Student: What surface of the target does this minibinder cover?

Tutor: The target is a ribosome maturation factor RimM PRC barrel domain-containing protein from unclassified Elusimicrobiota. The binder covers a largely hydrophobic stretch of its strands, the adjoining loops and one side of a helix. All structures and outcomes here are computed, with no affinity measurements behind them.

Student: The target sequence is: MWKVSELAGSRVETTDGMFLGLLTDVIPTGANDVFVVRDEDREVLIPALKTVVVEVSIQDKKIVVKPPPGLLEIYAGPPGSGNPR

The starting binder, our first baseline, is: SPRFLKFSEEYVSEKEAIRKILRLAEEAGLNFDEDKLVHAKAPKGQHMYDFKDTVINEDGEPEERVLNVQAFKNPKTGLLKIVSAMLVTADDVL

Modelled complex:
Amino acid sequence: MWKVSELAGSRVETTDGMFLGLLTDVIPTGANDVFVVRDEDREVLIPALKTVVVEVSIQDKKIVVKPPPGLLEIYAGPPGSGNPR
Amino acid sequence: SPRFLKFSEEYVSEKEAIRKILRLAEEAGLNFDEDKLVHAKAPKGQHMYDFKDTVINEDGEPEERVLNVQAFKNPKTGLLKIVSAMLVTADDVL
């Protein structure tokens, strides 16, 4: 069992190799934890579900995710925008 | 394996979005209970709603299930659009 302090600063990438950002926080909710992943002013919330978080490597400081369908499309906006359209 | 639920992609008030989420939970066989809905949000408009419940599965056994819903809140209008709805078992919780 890993702790939040062991994961902080991990690189978060999709299964397709897209860099999402660094893990900055883990929010407990009672249903599932939430990974807060930040790249500059973009912040993405990743539910800590096994179907979504497919690899956690403390040694490599790496987390690999398959985001829920539709999530990444939120961030497909004009250049320089960290907000979904 | 996750089960992806279908929903209307229209922008609606947050109250209407929560009602849609609770209807999705009911259609997925979860007990209707707004008190169990947990909400997280990011500064850039992402809203995430989680709802966990125990149901009786096809084998007659209790099974914990989680409904995870992703939504985008337009900061100018305050309206929400659901963009993802996924049903998983609690054994899938990390």
């Amino acid at each position: 069992m890993w702790k939040v302090s062991e994961l902080a600063g991990s690189r978060v990438e999709t299964t397709d190799g897209m860099f999402l950002g660094l893990l900055t926080d883990v929010i407990p909710t009672g249903a599932n934890d939430v990974f807060v992943v930040r790249d500059e002013d973009r912040e993405v919330l990743i539910p800590a579900l096994k179907t979504v978080v497919v690899e956690v490597s403390i040694q490599d400081k790496k987390i690999v995710v398959k985001p829920p369908p539709g999530l990444l499309e939120i961030y497909a906006g004009p250049p320089g925008s960290g907000n979904p359209r | 394996s996750p089960r992806f639920l279908k929903f209307s992609e229209e922008y609606v008030s947050e109250k209407e979005a929560i009602r849609k989420i609770l209807r999705l939970a009911e259609e997925a066989g979860l007990n209707f209970d707004e008190d169990k809905l947990v909400h997280a949000k990011a500064p850039k408009g992402q809203h995430m709603y989680d709802f966990k419940d125990t149901v009786i599965n096809e084998d007659g056994e209790p099974e914990e299930r989680v409904l995870n819903v992703q939504a985008f809140k337009n900061p100018k209008t305050g309206l929400l659009k659901i963009v993802s709805a996924m049903l998983v078992t609690a054994d899938d919780v990390l």

What happens with the binder replacements Phe4Leu, Gln46Val and Leu94Asn?

Tutor: That mutant is far less likely to bind, by the model. In the baseline, Phe4 rests on target Pro69, Gln46 hydrogen-bonds to target Tyr75, and the terminal Leu94 nestles among target Trp2, Ala48, Lys50 and Val53. Polar asparagine probably suits that pocket poorly, but the mutant cannot be placed reliably, and no single replacement can be blamed.

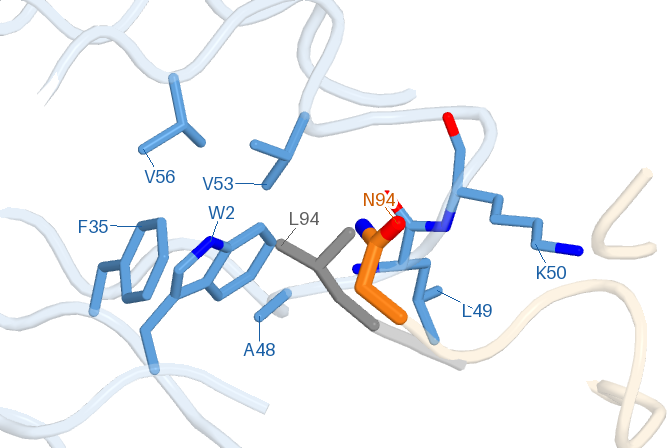
Leu94Asn is shown with the old side chain gray, the new one orange, and target residues including Trp2, Ala48 and Val53 blue. Throughout, dashed lines are the polar contacts of just the one model drawn; the text follows the consensus of the predictions, so the two can differ.

Student: What about Ala40Val, in the first strand?

Tutor: It ranks far higher and becomes the baseline. Alanine makes no lasting contact, whereas valine reaches target Leu45, and binder Gln46 now also meets target Ile74. The larger, branched side chain plausibly fills a gap over the hydrophobic strands.

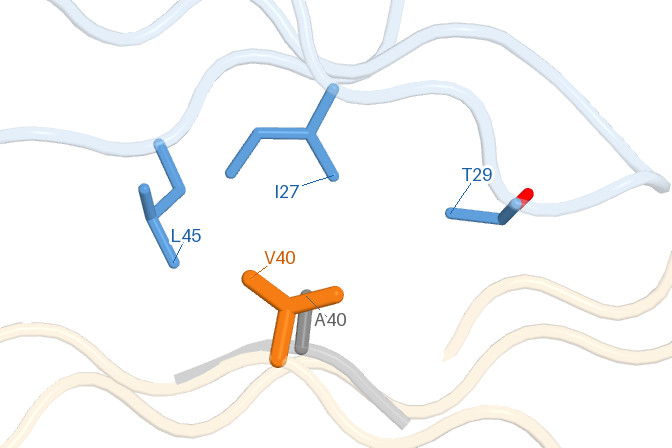
Ala40Val is shown with target Ile27, Thr29 and Leu45.

Student: And Gln70Ile with Lys81Gln?

Tutor: The pair is predicted to be deleterious. In the third strand, isoleucine presses on target Pro47, Pro68 and Leu71, which glutamine only grazes, while position 81 stays off the target. Binder Lys44 loses its salt bridge to target Asp41. Added hydrophobic contact evidently guarantees nothing.

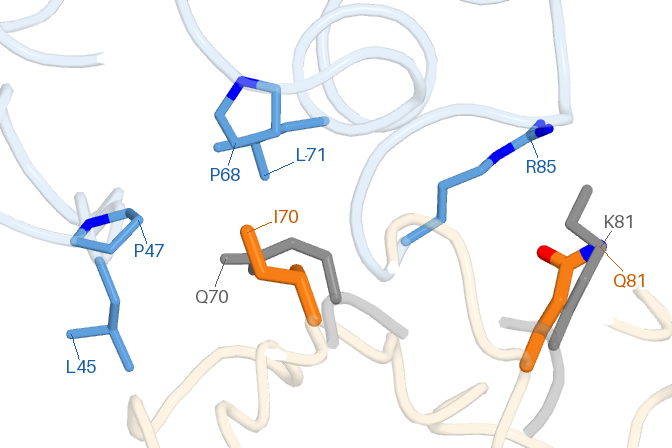
Gln70Ile and Lys81Gln appear with target Leu45, Pro47, Pro68 and Leu71.

Student: How do Leu22Ala, Asp50Ile and Ser84Asn fare?

Tutor: The calculation favors them, and all three enter the baseline. In the second strand, Ile50 trades aspartate's hydrogen bonds to target Thr29 and Asn32 for packing against that threonine. In the fourth, Asn84 hydrogen-bonds to the backbone of target Pro69, which serine hardly reaches. Position 22 lies in a helix away from the interface. Either removing a charge or adding the hydrogen bond could help.

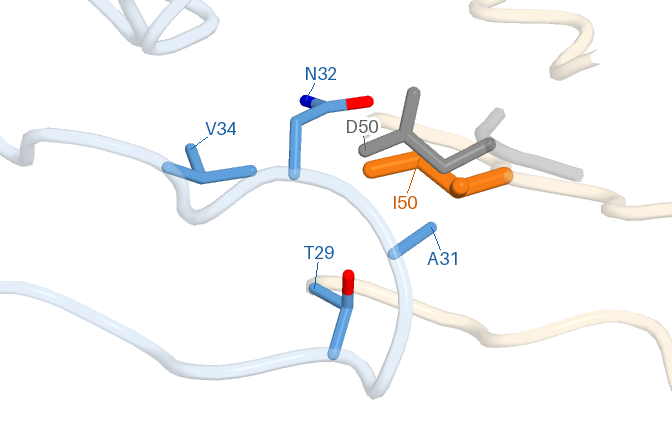
Asp50Ile is drawn beside target Thr29, Ala31, Asn32 and Val34.

Student: What of Pro43Arg, Asn68Val and Asp92Glu?

Tutor: They are predicted to be neutral together, so the baseline stands. Arg43 reaches from its loop to target Glu43 but also approaches the like-charged target Arg38. Val68 swaps a hydrogen bond to target Asn32 for contact with target Pro47, and Glu92 keeps the backbone bond to target Lys50. Gains and costs may cancel.

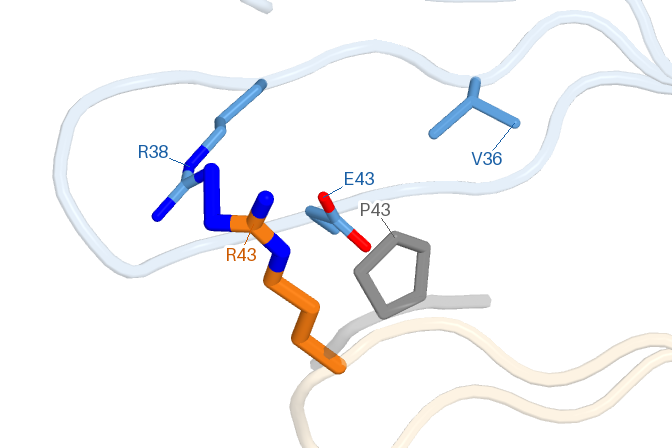
Pro43Arg is shown with target Val36, Arg38 and Glu43.

Student: And Ile50Ala with Leu94Tyr?

Tutor: This is a poorer predicted binder. Alanine gives up the packing on target Thr29. Tyrosine stays in the terminal pocket, adding contact with target Trp2 and a hydrogen bond to the backbone of target Val53. The cost could lie in the lost packing or in tyrosine's bulk.

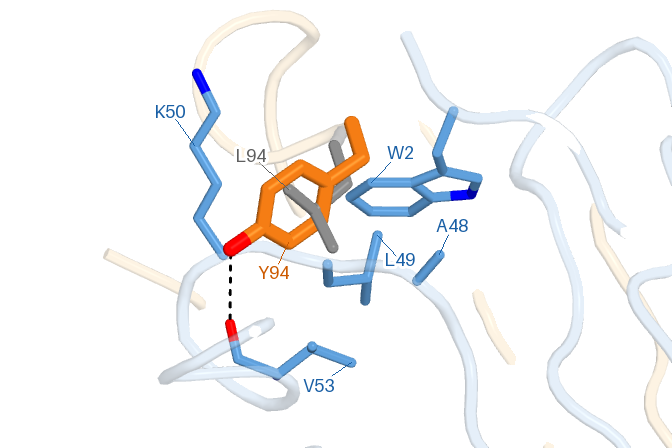
Leu94Tyr appears among target Trp2, Ala48, Leu49, Lys50 and Val53.

Student: What do Lys52Ile, Lys81Val and Asp91Tyr do?

Tutor: The mutant ranks about level and is not kept. Ile52 loses lysine's hydrogen bond to the backbone of target Gly30 but still touches target Ala31. Val81 makes no steady contact. Position 91 bonds to target Lys50 through its own backbone, which tyrosine supplies equally well.

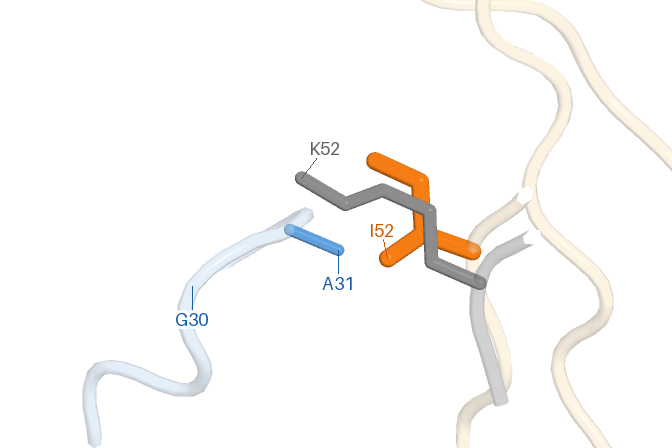
Lys52Ile is drawn with target Gly30 and Ala31.

Student: How about Ala42Ser, Asn68Val and Phe72Leu?

Tutor: They are disfavored by the calculation. Ser42 adds a hydrogen bond to target Glu43, Val68 again leaves target Asn32 for Pro47, and Leu72 keeps phenylalanine's contacts with target Ile74 and Pro78 while adding their neighbors. However, binder Asn84 loses its bond to target Pro69, which may outweigh those additions.

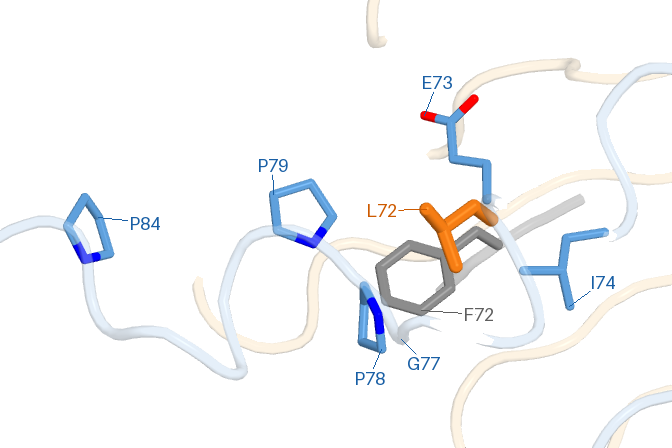
Phe72Leu is shown near target Glu73, Ile74, Gly77 and Pro78.

Student: And Val66Ile alone?

Tutor: It is predicted to be neutral, leaving the baseline unchanged. Both side chains lie against target Ala31 from the third strand, and the extra carbon finds no new partner.

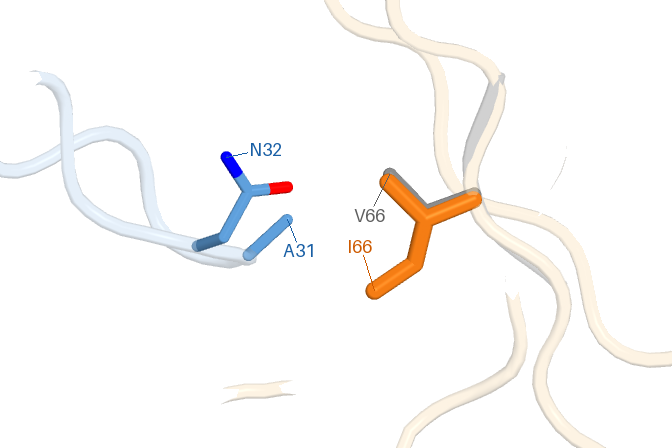
Val66Ile appears beside target Ala31 and Asn32.

Student: What happens with Gln46Arg and Asn84Arg?

Tutor: The mutant ranks far lower. Arg46, in the second strand, still touches target Leu45 but loses glutamine's contacts with target Glu43 and Ile74. Arg84 forfeits the bond to target Pro69, and binder Phe4 comes off that proline too. Long, charged side chains seem ill suited to this mostly nonpolar region.

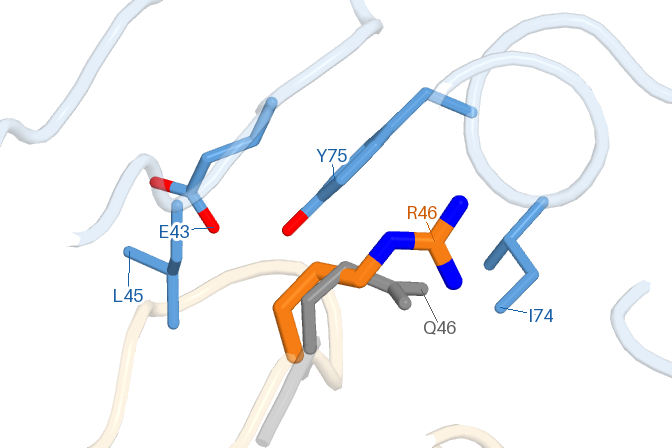
Gln46Arg is drawn with target Glu43, Leu45, Ile74 and Tyr75.

Student: And Ile50Asn, Gln70Thr and Asn84Ser?

Tutor: Together they make a much poorer predicted binder. Asn50 hydrogen-bonds to target Thr29 and Asn32, like the original aspartate, in place of isoleucine's packing. Thr70 loses glutamine's bond to the backbone of target Leu45, and Ser84 falls short of target Pro69. The mutant largely undoes the earlier changes at 50 and 84, a plausible source of the drop.

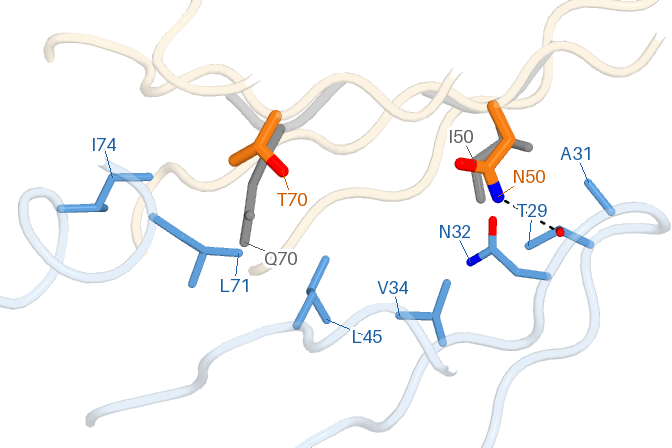
Ile50Asn and Gln70Thr are shown with target Thr29, Asn32, Leu45, Leu71 and Ile74.

Student: What does Asn84Gln do by itself?

Tutor: By the model, it is less likely to bind. Glutamine carries the same amide on a longer arm, settling against target Pro68 and missing the backbone of target Pro69. Binder Val83 also leaves target Gly70. This suggests that asparagine's exact reach matters.

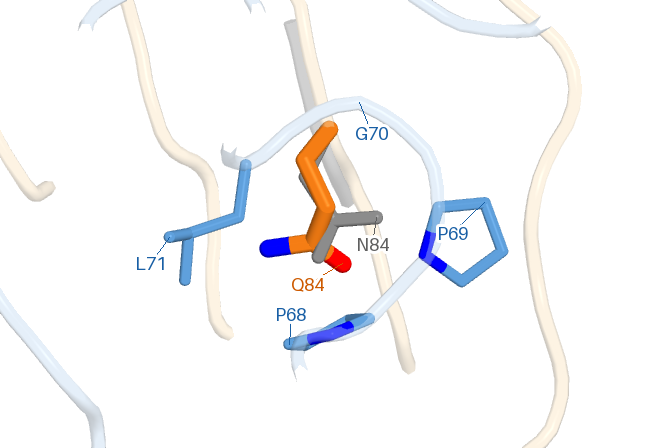
Asn84Gln appears with target Pro68, Pro69, Gly70 and Leu71.

Student: And Asn68Val by itself?

Tutor: It ranks about the same, so Asn68 stays. Valine only brushes target Asn32 and Pro47, so the lost hydrogen bond to the former seems dispensable. That points toward Ala42Ser or Phe72Leu as the liability in their shared mutant.

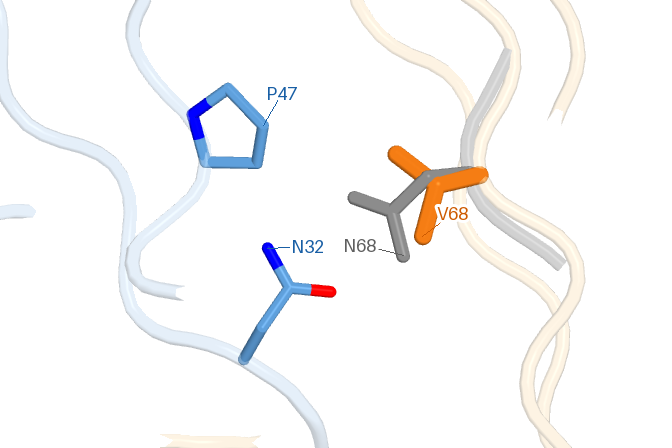
Asn68Val is drawn beside target Asn32 and Pro47.

Student: What about combining Val66Ile and Gln70Thr?

Tutor: The pair is predicted to be beneficial and joins the baseline. Ile66 still rests on target Ala31. The shorter Thr70 gives up the hydrogen bond to the backbone of target Leu45, while binder Gln46 gains one there and meets target Leu71. Threonine may be making room for Gln46. Since Val66Ile alone is neutral, the gain probably comes from Thr70 or from the combination.

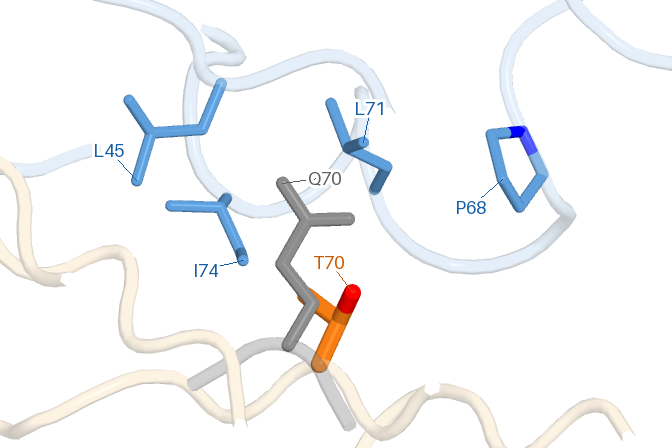
Gln70Thr is shown with target Leu45, Pro68, Leu71 and Ile74.

Student: How do Val83Phe and Leu94Tyr compare with that?

Tutor: They rank lower. Phe83, in the fourth strand, adds target Glu73 to valine's partners, and Tyr94 gains target Val56 but loses target Phe35. Meanwhile binder Gln46 parts from target Leu71 and Tyr75. The bulky rings may disturb the fit against the helix, though neither is tested alone.

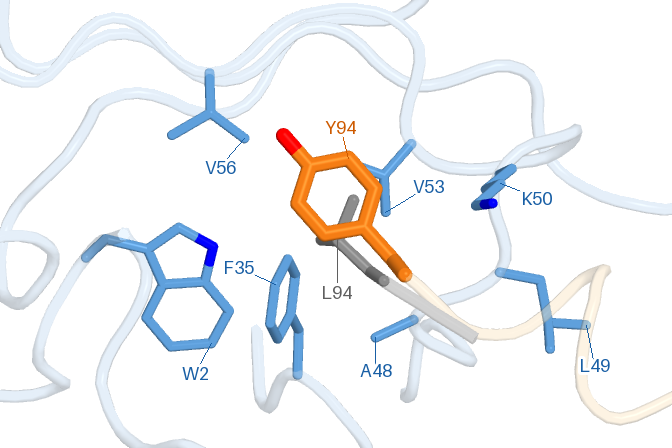
Leu94Tyr appears with target Trp2, Phe35, Ala48, Val53 and Val56.

Student: And Lys44Glu, Ala71Gly and Asp92Pro?

Tutor: The calculation disfavors this mutant. Glu44 loses lysine's contact with target Gly82 and puts a negative charge near target Asp41. Position 71 only skims target Ile74 either way. Proline has no amide hydrogen and restricts the backbone, which may explain why binder positions 91 and 92 both lose their bonds to target Lys50.

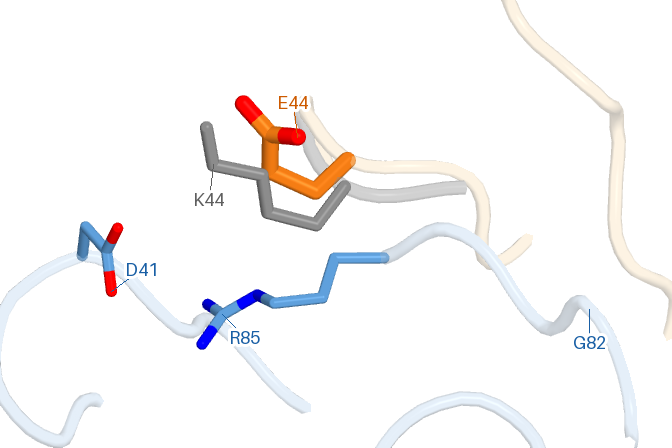
Lys44Glu is drawn with target Asp41, Gly82 and Arg85.

Student: What about Asp92Glu alone?

Tutor: It is predicted to be neutral and is not adopted. The backbone bond to target Lys50 persists with either acidic side chain. Binder Lys44 gains a salt bridge to target Asp41, without evident benefit.

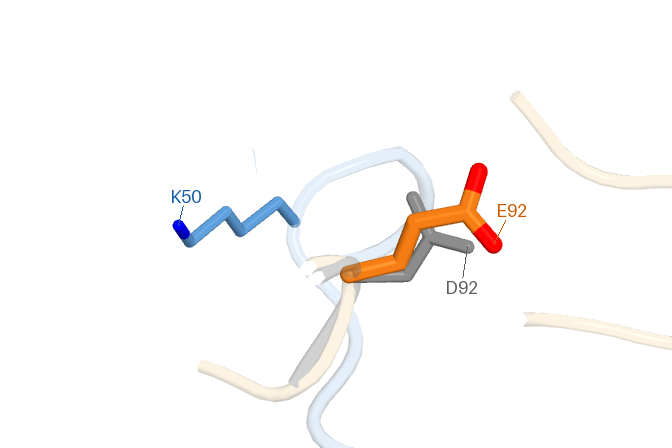
Asp92Glu is shown beside target Lys50.

Student: Which design ranks highest overall?

Tutor: The one carrying Leu22Ala, Ala40Val, Asp50Ile, Val66Ile, Gln70Thr and Ser84Asn. It is a far better predicted binder than the start, with a confidently modelled interface. Its sequence is: SPRFLKFSEEYVSEKEAIRKIARLAEEAGLNFDEDKLVHVKAPKGQHMYIFKDTVINEDGEPEERILNVTAFKNPKTGLLKIVNAMLVTADDVL

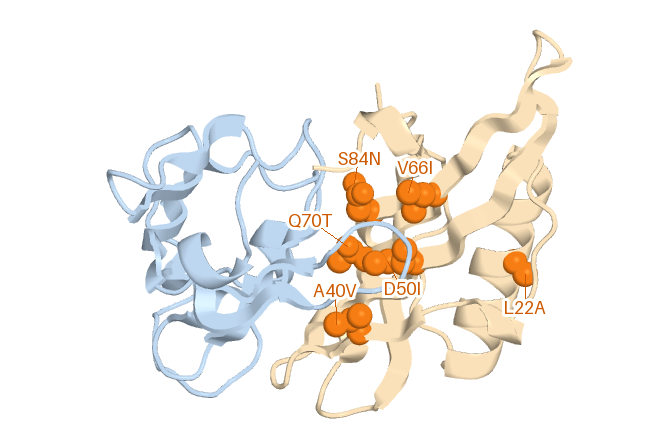
The final complex shows the target in pale blue and the binder in pale orange, with side chains that differ from the start as orange spheres.

Student: So what does this target want from a binder?

Tutor: The predictions favor medium-sized hydrophobic side chains across the binder's sheet: Val40 on target Leu45, which is the clearest single gain, Met48 on target Val34, Leu45 and Pro47, and Ile50 on target Thr29. Toward the helix they favor well-placed amides, with Gln46 bonding to target Leu45 and Tyr75, a small Thr70 nearby, and Asn84 reaching the backbone of target Pro69. At the tail, Leu94 fills the pocket by target Trp2 and Val53, while the backbone at 91 and 92 holds target Lys50.

Binder positions 52, 66 and 68 appear more tolerant. The calculation disfavors lengthening Asn84 to glutamine. On the weaker evidence of combined replacements, it also argues against arginine at 46 or 84, small or polar residues at 50, bulky aromatics at 83 or 94, asparagine at 94 and proline at 92.